# Designing a minibinder for the small subunit of 3-isopropylmalate dehydratase

The target is the small subunit of 3-isopropylmalate dehydratase from Clostridia.

Target sequence: MVPIFRGKVWKFGDNVDTGQILPGQYLTLTDPHELAQHAMESIRPGFASLVQPGDLIVAGHNFGTGSSREHAAKALKYAGIAAVLAESIARIFFRNAFNIGMAAIPVKGISSMVTEGDWLEIDLHQGIVINLTTGRYISFAPLPSVMLAILAEGGIIPYTTKLLTQERGINV

Starting binder: MEELLPVILEIQRELRGKISEEDFKDILDDLADAMIRIYEKNRPGVTQEIIKEAIEKLYDRAREALKRQ

A model of the two together, with the target as the first chain:
């Protein structure tokens, strides 16, 4: 994922838990593309068929509470969600998203400045969200360059694999 | 946070193929969790404590994973 991107907002409220993101009956599925077909289906019917690649989620407090399993983050990523911005995000959901190269960023005040269907530009390096629809903007803690590099490689495993390859090449 | 990278590279270099994929995944999850904690706390003194704890935990998990062979 690139550090500066734009997307259209899908807006949710507070306390969107992992079971609402992906119903528990689908936890036996292993194909991320099958998981994606069921993303948000319990609280937003038709979400998976309507979401476009690069779309964003904006939510309130406690996004991603519940199960520590990666299924919810995978469902959102493979449905085409580029990032989640929320008032607060459960740490384990943040980790699971980060591990697969999806940004899940706490942005205090984001809910009050965004309406569903708005277009945002997000700069992870500078820590800025611009609402392109309204002209409003808000800041958040910039991501350190190592976290940006991990997101760019698509997660922790591909990133560490690349570092080992570069380590061997550096010794030329 | 970059201080964690040499540790994980050493673990990956020394232990790959010697421990289960599940144990290696757990080690990488701990690495990612430490980075998230550092980012969320955003305080230099707390950052150094998190790094120290994370390094100790990464090596402890690596040792425990080797014992299971």

All structures and binding changes here are computer predictions, with no laboratory measurement behind them.

## Step 1: What happens when glutamine 12 changes to aspartate?

Gln12, in the binder's first helix, rests against the target's Thr160 and Leu164.

Result: The swap is predicted to be tolerated, and the parent sequence stays as it is. Asp12 keeps the Leu164 contact, leaves Thr160 and forms a salt bridge with the target's Arg168. The gain and loss may roughly cancel.

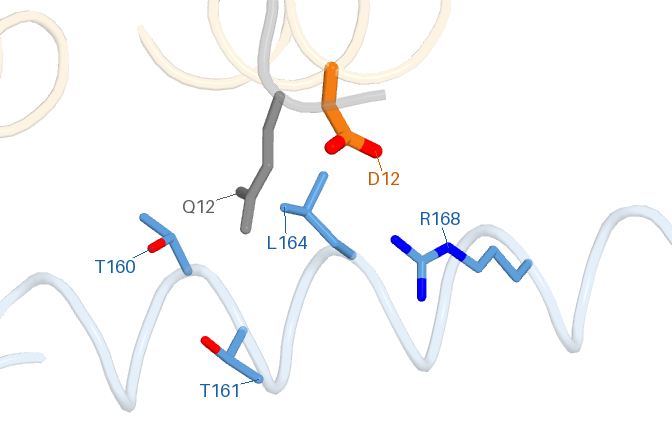
Glutamine 12 to aspartate, with the old side chain in gray, the new one in orange and the target's Thr160, Thr161, Leu164 and Arg168 in blue. Here and below, any dashes link polar atoms that lie close in one sampled model; a bond that most other predictions lack is treated as absent in the text.

## Step 2: What about leucine 58 to methionine?

Leu58 sits in the binder's third helix and has no lasting contact with the target.

Result: The predicted effect is positive, and Met58 joins the parent sequence. Methionine makes no consistent target contact either, so the interface doesn't explain the gain. Its flexible side chain might alter how the binder's own helices fit together.

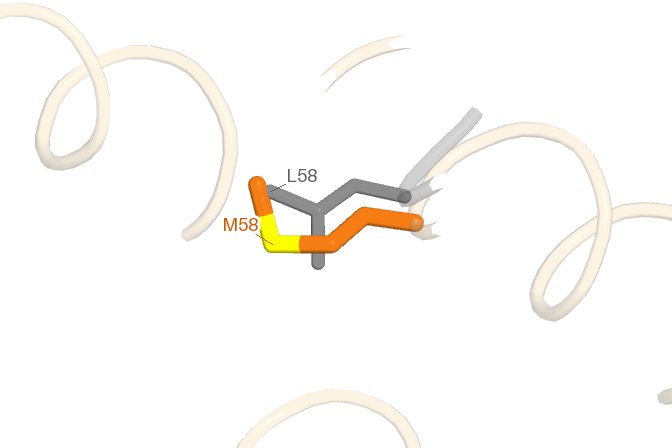
Leucine 58 to methionine, with no target residue near enough to draw.

## Step 3: How does aspartate 33 to arginine fare?

Asp33, in the binder's second helix, only grazes the target's Arg91 and Arg95 in the parent sequence.

Result: Predicted affinity falls, and the swap is dropped. Arg33 puts a positive charge close to the target's Arg95, so repulsion is the likely cause.

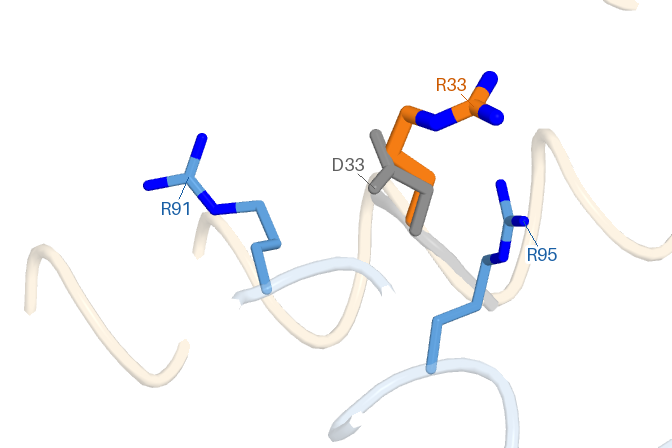
Aspartate 33 to arginine, beside the target's Arg91 and Arg95.

## Step 4: What does leucine 5 to asparagine do?

Leu5, in the binder's first helix, lies against the target's hydrophobic Val146 and Leu163.

Result: This swap is predicted to be very damaging, so Leu5 stays. Asn5 still touches Leu163 and hydrogen-bonds to the target's Tyr159, but loses Val146. Elsewhere, the binder's Leu31 comes away from the target's Ile156. A polar amide seems a poor substitute for leucine's greasy bulk, even with a hydrogen bond to offer.

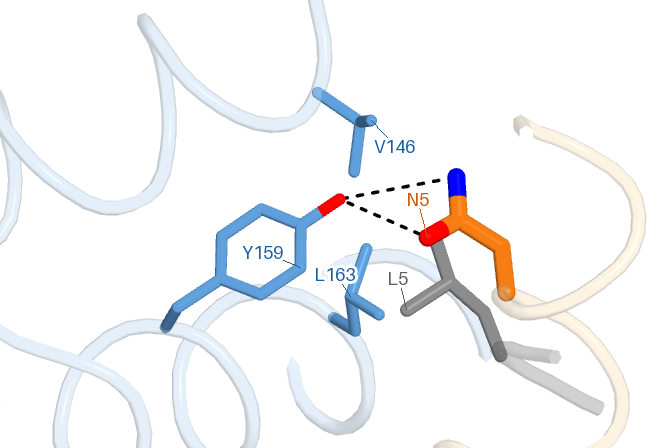
Leucine 5 to asparagine, with the target's Val146, Tyr159 and Leu163.

## Step 5: What follows from tyrosine 39 to alanine?

The binder's Tyr39, in the second helix, nestles among the target's Phe94, Ala141, Leu143, Pro144 and Met147. It also hydrogen-bonds to the backbone of Ala141.

Result: Predicted affinity falls sharply, and the swap is discarded. The variant cannot be placed reliably on the target, so its contacts are unknown. Alanine has neither the ring nor the hydroxyl, which suggests that tyrosine serves as an anchor.

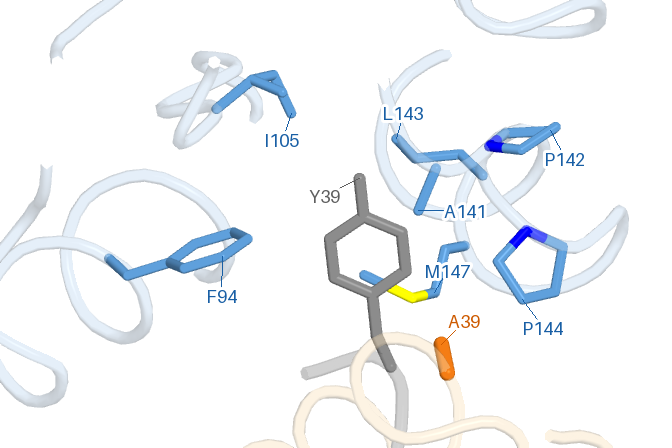
Tyrosine 39 to alanine, overlaid on the parent's pose near the target's Phe94, Ala141, Leu143, Pro144 and Met147.

## Step 6: How does leucine 9 to proline play out?

Leu9, in the binder's first helix, meets the target's Leu163 and Leu164.

Result: The predicted effect is strongly negative, and the parent sequence is unchanged. Pro9 touches the target's Leu164 and Glu167 but no longer Leu163. Proline cannot donate the backbone hydrogen bond a helix needs, so a strained helix probably compounds the lost packing.

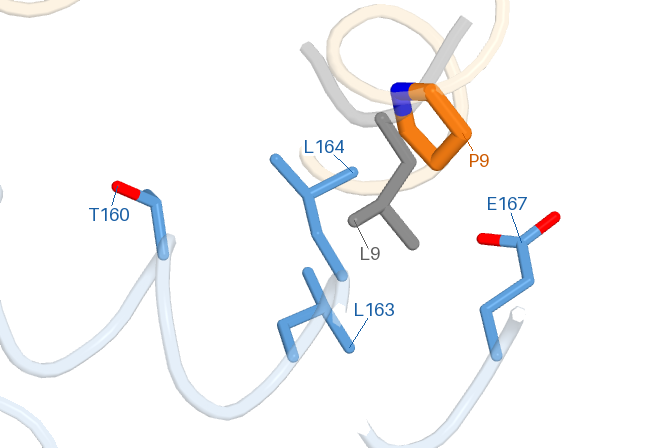
Leucine 9 to proline, facing the target's Thr160, Leu163, Leu164 and Glu167.

## Step 7: And leucine 9 to isoleucine?

The same binder leucine, lying against the target's Leu163 and Leu164, now gives way to its isomer.

Result: Predicted affinity holds about level, and Leu9 is retained. Ile9 keeps the Leu163 contact while giving up Leu164. A hydrophobic residue that reaches Leu163 and preserves the helix appears to be enough.

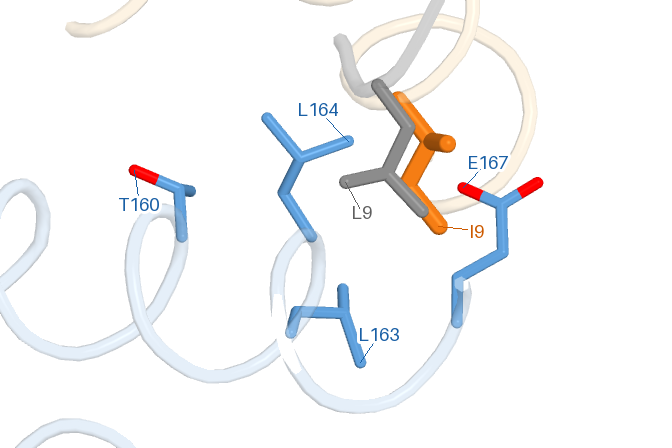
Leucine 9 to isoleucine, facing the target's Thr160, Leu163, Leu164 and Glu167.

## Step 8: What comes of leucine 31 to glutamate?

Leu31, in the binder's second helix, leans on the target's Ile156.

Result: A steep fall in predicted affinity rules this swap out. Glu31 hardly reaches Ile156, and the binder's Leu28 loses its contact with that residue too. A carboxylate prefers water to a hydrocarbon surface, so it probably unsettles the whole hydrophobic cluster.

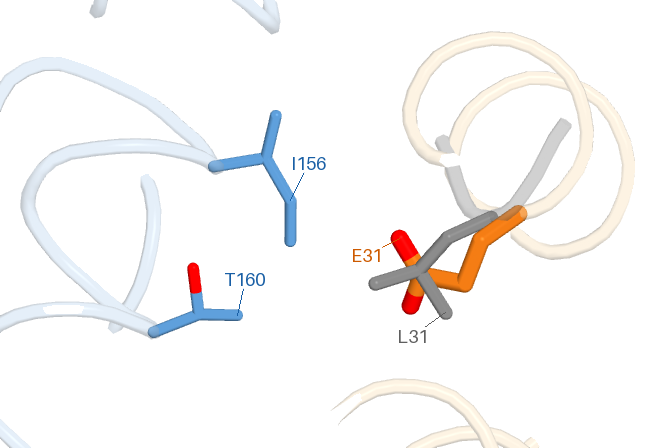
Leucine 31 to glutamate, next to the target's Ile156 and Thr160.

## Step 9: What is the effect of alanine 32 to lysine?

The binder's Ala32, also in the second helix, sits against the target's Arg95 and Phe98.

Result: Lysine is predicted to be severely damaging and is not kept. Lys32 touches the target's Arg95, Asn99 and Ile156 and hydrogen-bonds to Asn99, but leaves Phe98. The binder's Lys25 loses its salt bridge to the target's Glu70, and the binder's Asp29 loses its own hydrogen bond to Asn99. A long, positive side chain beside Arg95 likely pushes the helix out of place.

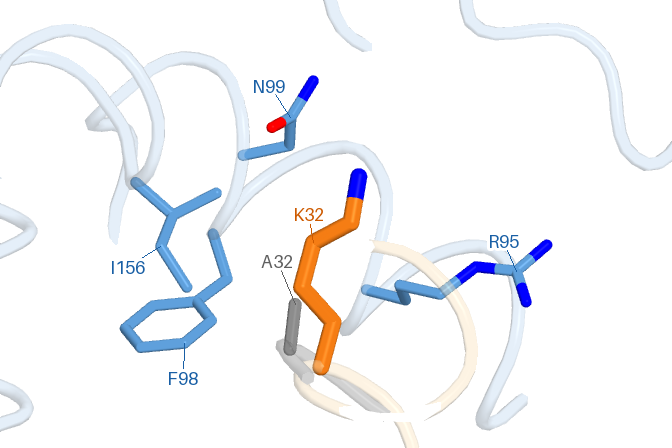
Alanine 32 to lysine, among the target's Arg95, Phe98, Asn99 and Ile156.

## Step 10: And alanine 32 to serine?

This swap adds a hydroxyl to the same binder alanine, which contacts the target's Arg95 and Phe98.

Result: Predicted affinity rises, and Ser32 enters the parent sequence alongside Met58. Serine keeps both contacts and adds a hydrogen bond to the target's Asn99. Lysine makes that bond too, so the advantage probably lies in making it with a small, uncharged group that leaves its neighbors undisturbed.

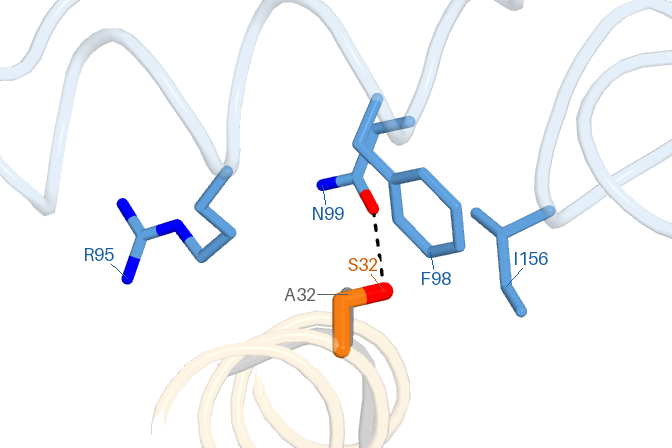
Alanine 32 to serine, among the target's Arg95, Phe98, Asn99 and Ile156.

## Step 11: What happens with leucine 5 to glycine?

In the current parent sequence, the binder's Leu5 touches the target's Val146, Tyr159 and Leu163.

Result: The predicted effect is heavily negative, so leucine remains. Gly5 has no lasting hold on the target, and the binder's Leu31 again parts from the target's Ile156. New hydrogen bonds, from the binder's Glu2 and Gln12 to the target's Ser145 and Thr160 respectively, do not compensate. As with asparagine, lost hydrophobic bulk is the likely problem, and glycine may also loosen the helix.

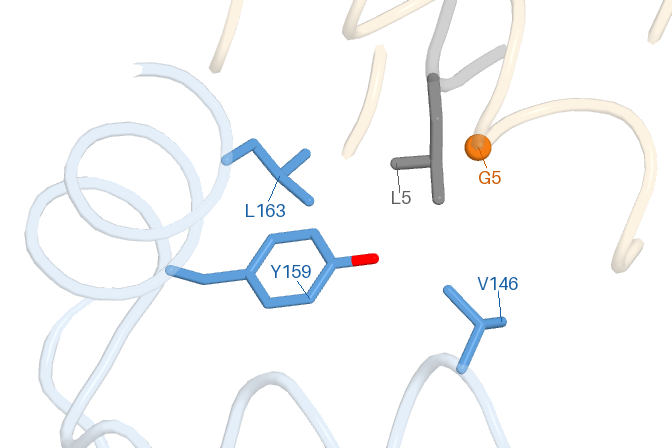
Leucine 5 to glycine, with the target's Val146, Tyr159 and Leu163.

## Step 12: How does isoleucine 36 to valine compare?

Ile36, in the binder's second helix, fits against the target's Phe94, Arg95 and Phe98.

Result: Valine is predicted to be tolerated, but with no clear gain it is not adopted. Val36 keeps Phe94 and Arg95 and falls short of Phe98. Its similar branched, hydrophobic shape seems to preserve the packing that matters.

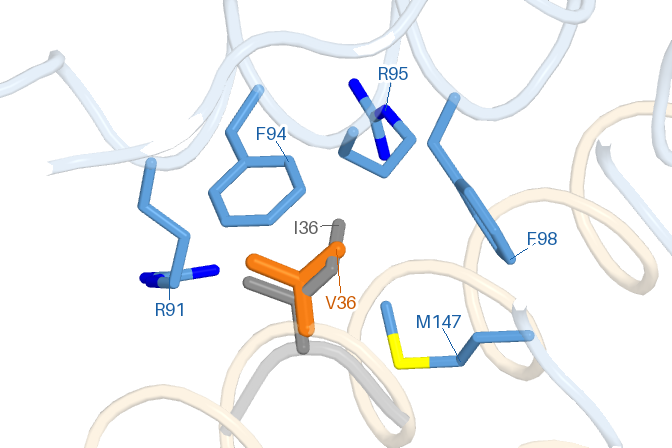
Isoleucine 36 to valine, near the target's Arg91, Phe94, Arg95, Phe98 and Met147.

## Step 13: What does tyrosine 39 to isoleucine do?

The binder's Tyr39 spans the target's Phe94, Ala141, Leu143, Pro144 and Met147, with its hydrogen bond to the Ala141 backbone.

Result: Predicted affinity falls a long way, and tyrosine is kept. Ile39 reaches only Pro144 and Met147, and the hydrogen bond is gone. Hydrophobicity alone appears insufficient here, though neither isoleucine nor alanine separates the value of the ring from that of the hydroxyl.

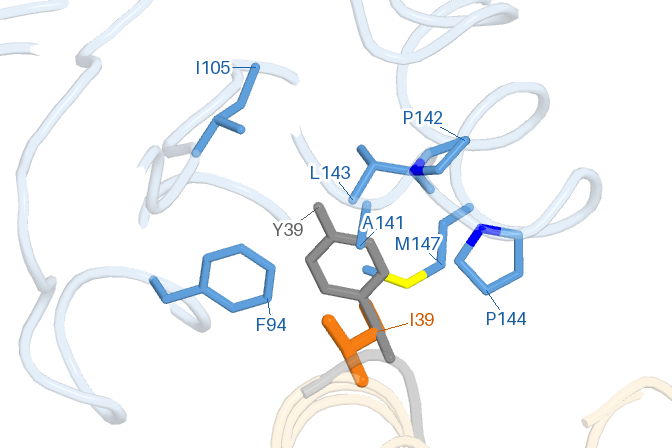
Tyrosine 39 to isoleucine, near the target's Phe94, Ala141, Leu143, Pro144 and Met147.

## Step 14: What about arginine 16 to methionine?

Arg16 lies in a binder loop after the first helix and just brushes the target's Leu164.

Result: The swap is predicted to be highly damaging and is set aside. No dependable bound arrangement emerges for the variant. Arginine's faint target contact doesn't account for so large a change.

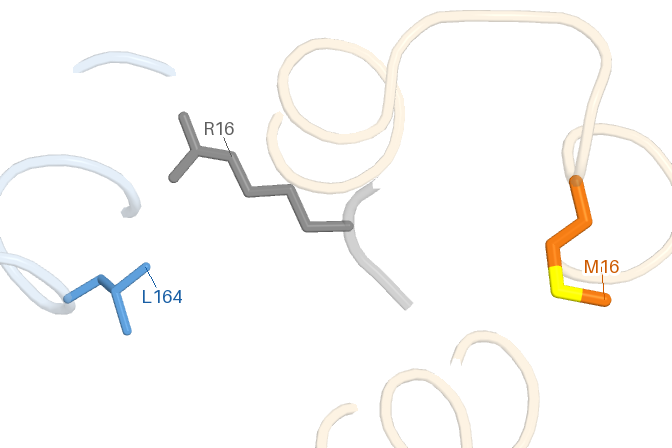
Arginine 16 to methionine, overlaid on the parent's pose beside the target's Leu164.

## Step 15: And arginine 16 to alanine?

The same binder arginine, with its light touch on the target's Leu164, is now trimmed to a methyl group.

Result: The predicted effect is strongly negative, and Arg16 stays. Once more, the binder's position on the target is uncertain. Since both long and short nonpolar replacements fare badly, arginine may help shape the binder itself, but the contacts leave this unexplained.

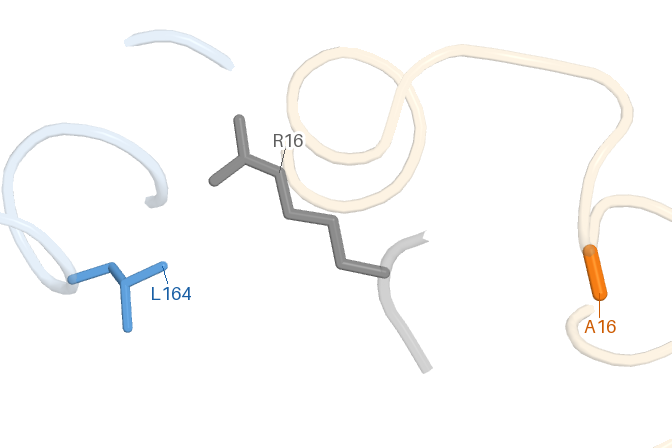
Arginine 16 to alanine, overlaid on the parent's pose beside the target's Leu164.

## The final design

The best design, from step 10, carries leucine 58 to methionine and alanine 32 to serine. Its predicted affinity is higher than the starting binder's, and its interface is modelled with confidence.

Final binder: MEELLPVILEIQRELRGKISEEDFKDILDDLSDAMIRIYEKNRPGVTQEIIKEAIEKMYDRAREALKRQ

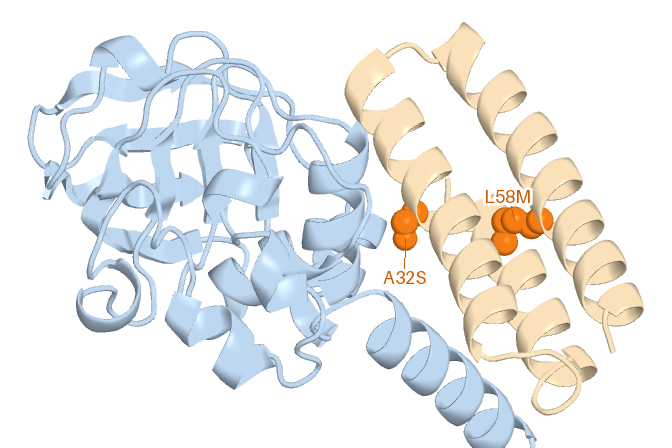
The final complex, with the target in pale blue, the binder in pale orange and the changed side chains, Ser32 and Met58, as orange spheres.

## What this target wants

The predictions favor hydrophobic packing from the binder's first two helices. Leu5 covers the target's Val146, Tyr159 and Leu163, while leucine or isoleucine at position 9 meets Leu163. Leu31 lies on the target's Ile156, and isoleucine or valine at 36 sits against Phe94 and Arg95. Position 39 calls for tyrosine, which reaches from the target's Phe94 to the loop around Ala141.

At binder position 32, they favor a small residue, preferably serine for its hydrogen bond to the target's Asn99. Position 12 accepts glutamine or aspartate. Arg16 and Met58 are also preferred, for reasons their contacts don't reveal.

The predictions disfavor polar or missing side chains on the hydrophobic patches, proline at binder position 9, smaller aliphatic residues at 39, and positive charge at 32 or 33, next to the target's Arg95.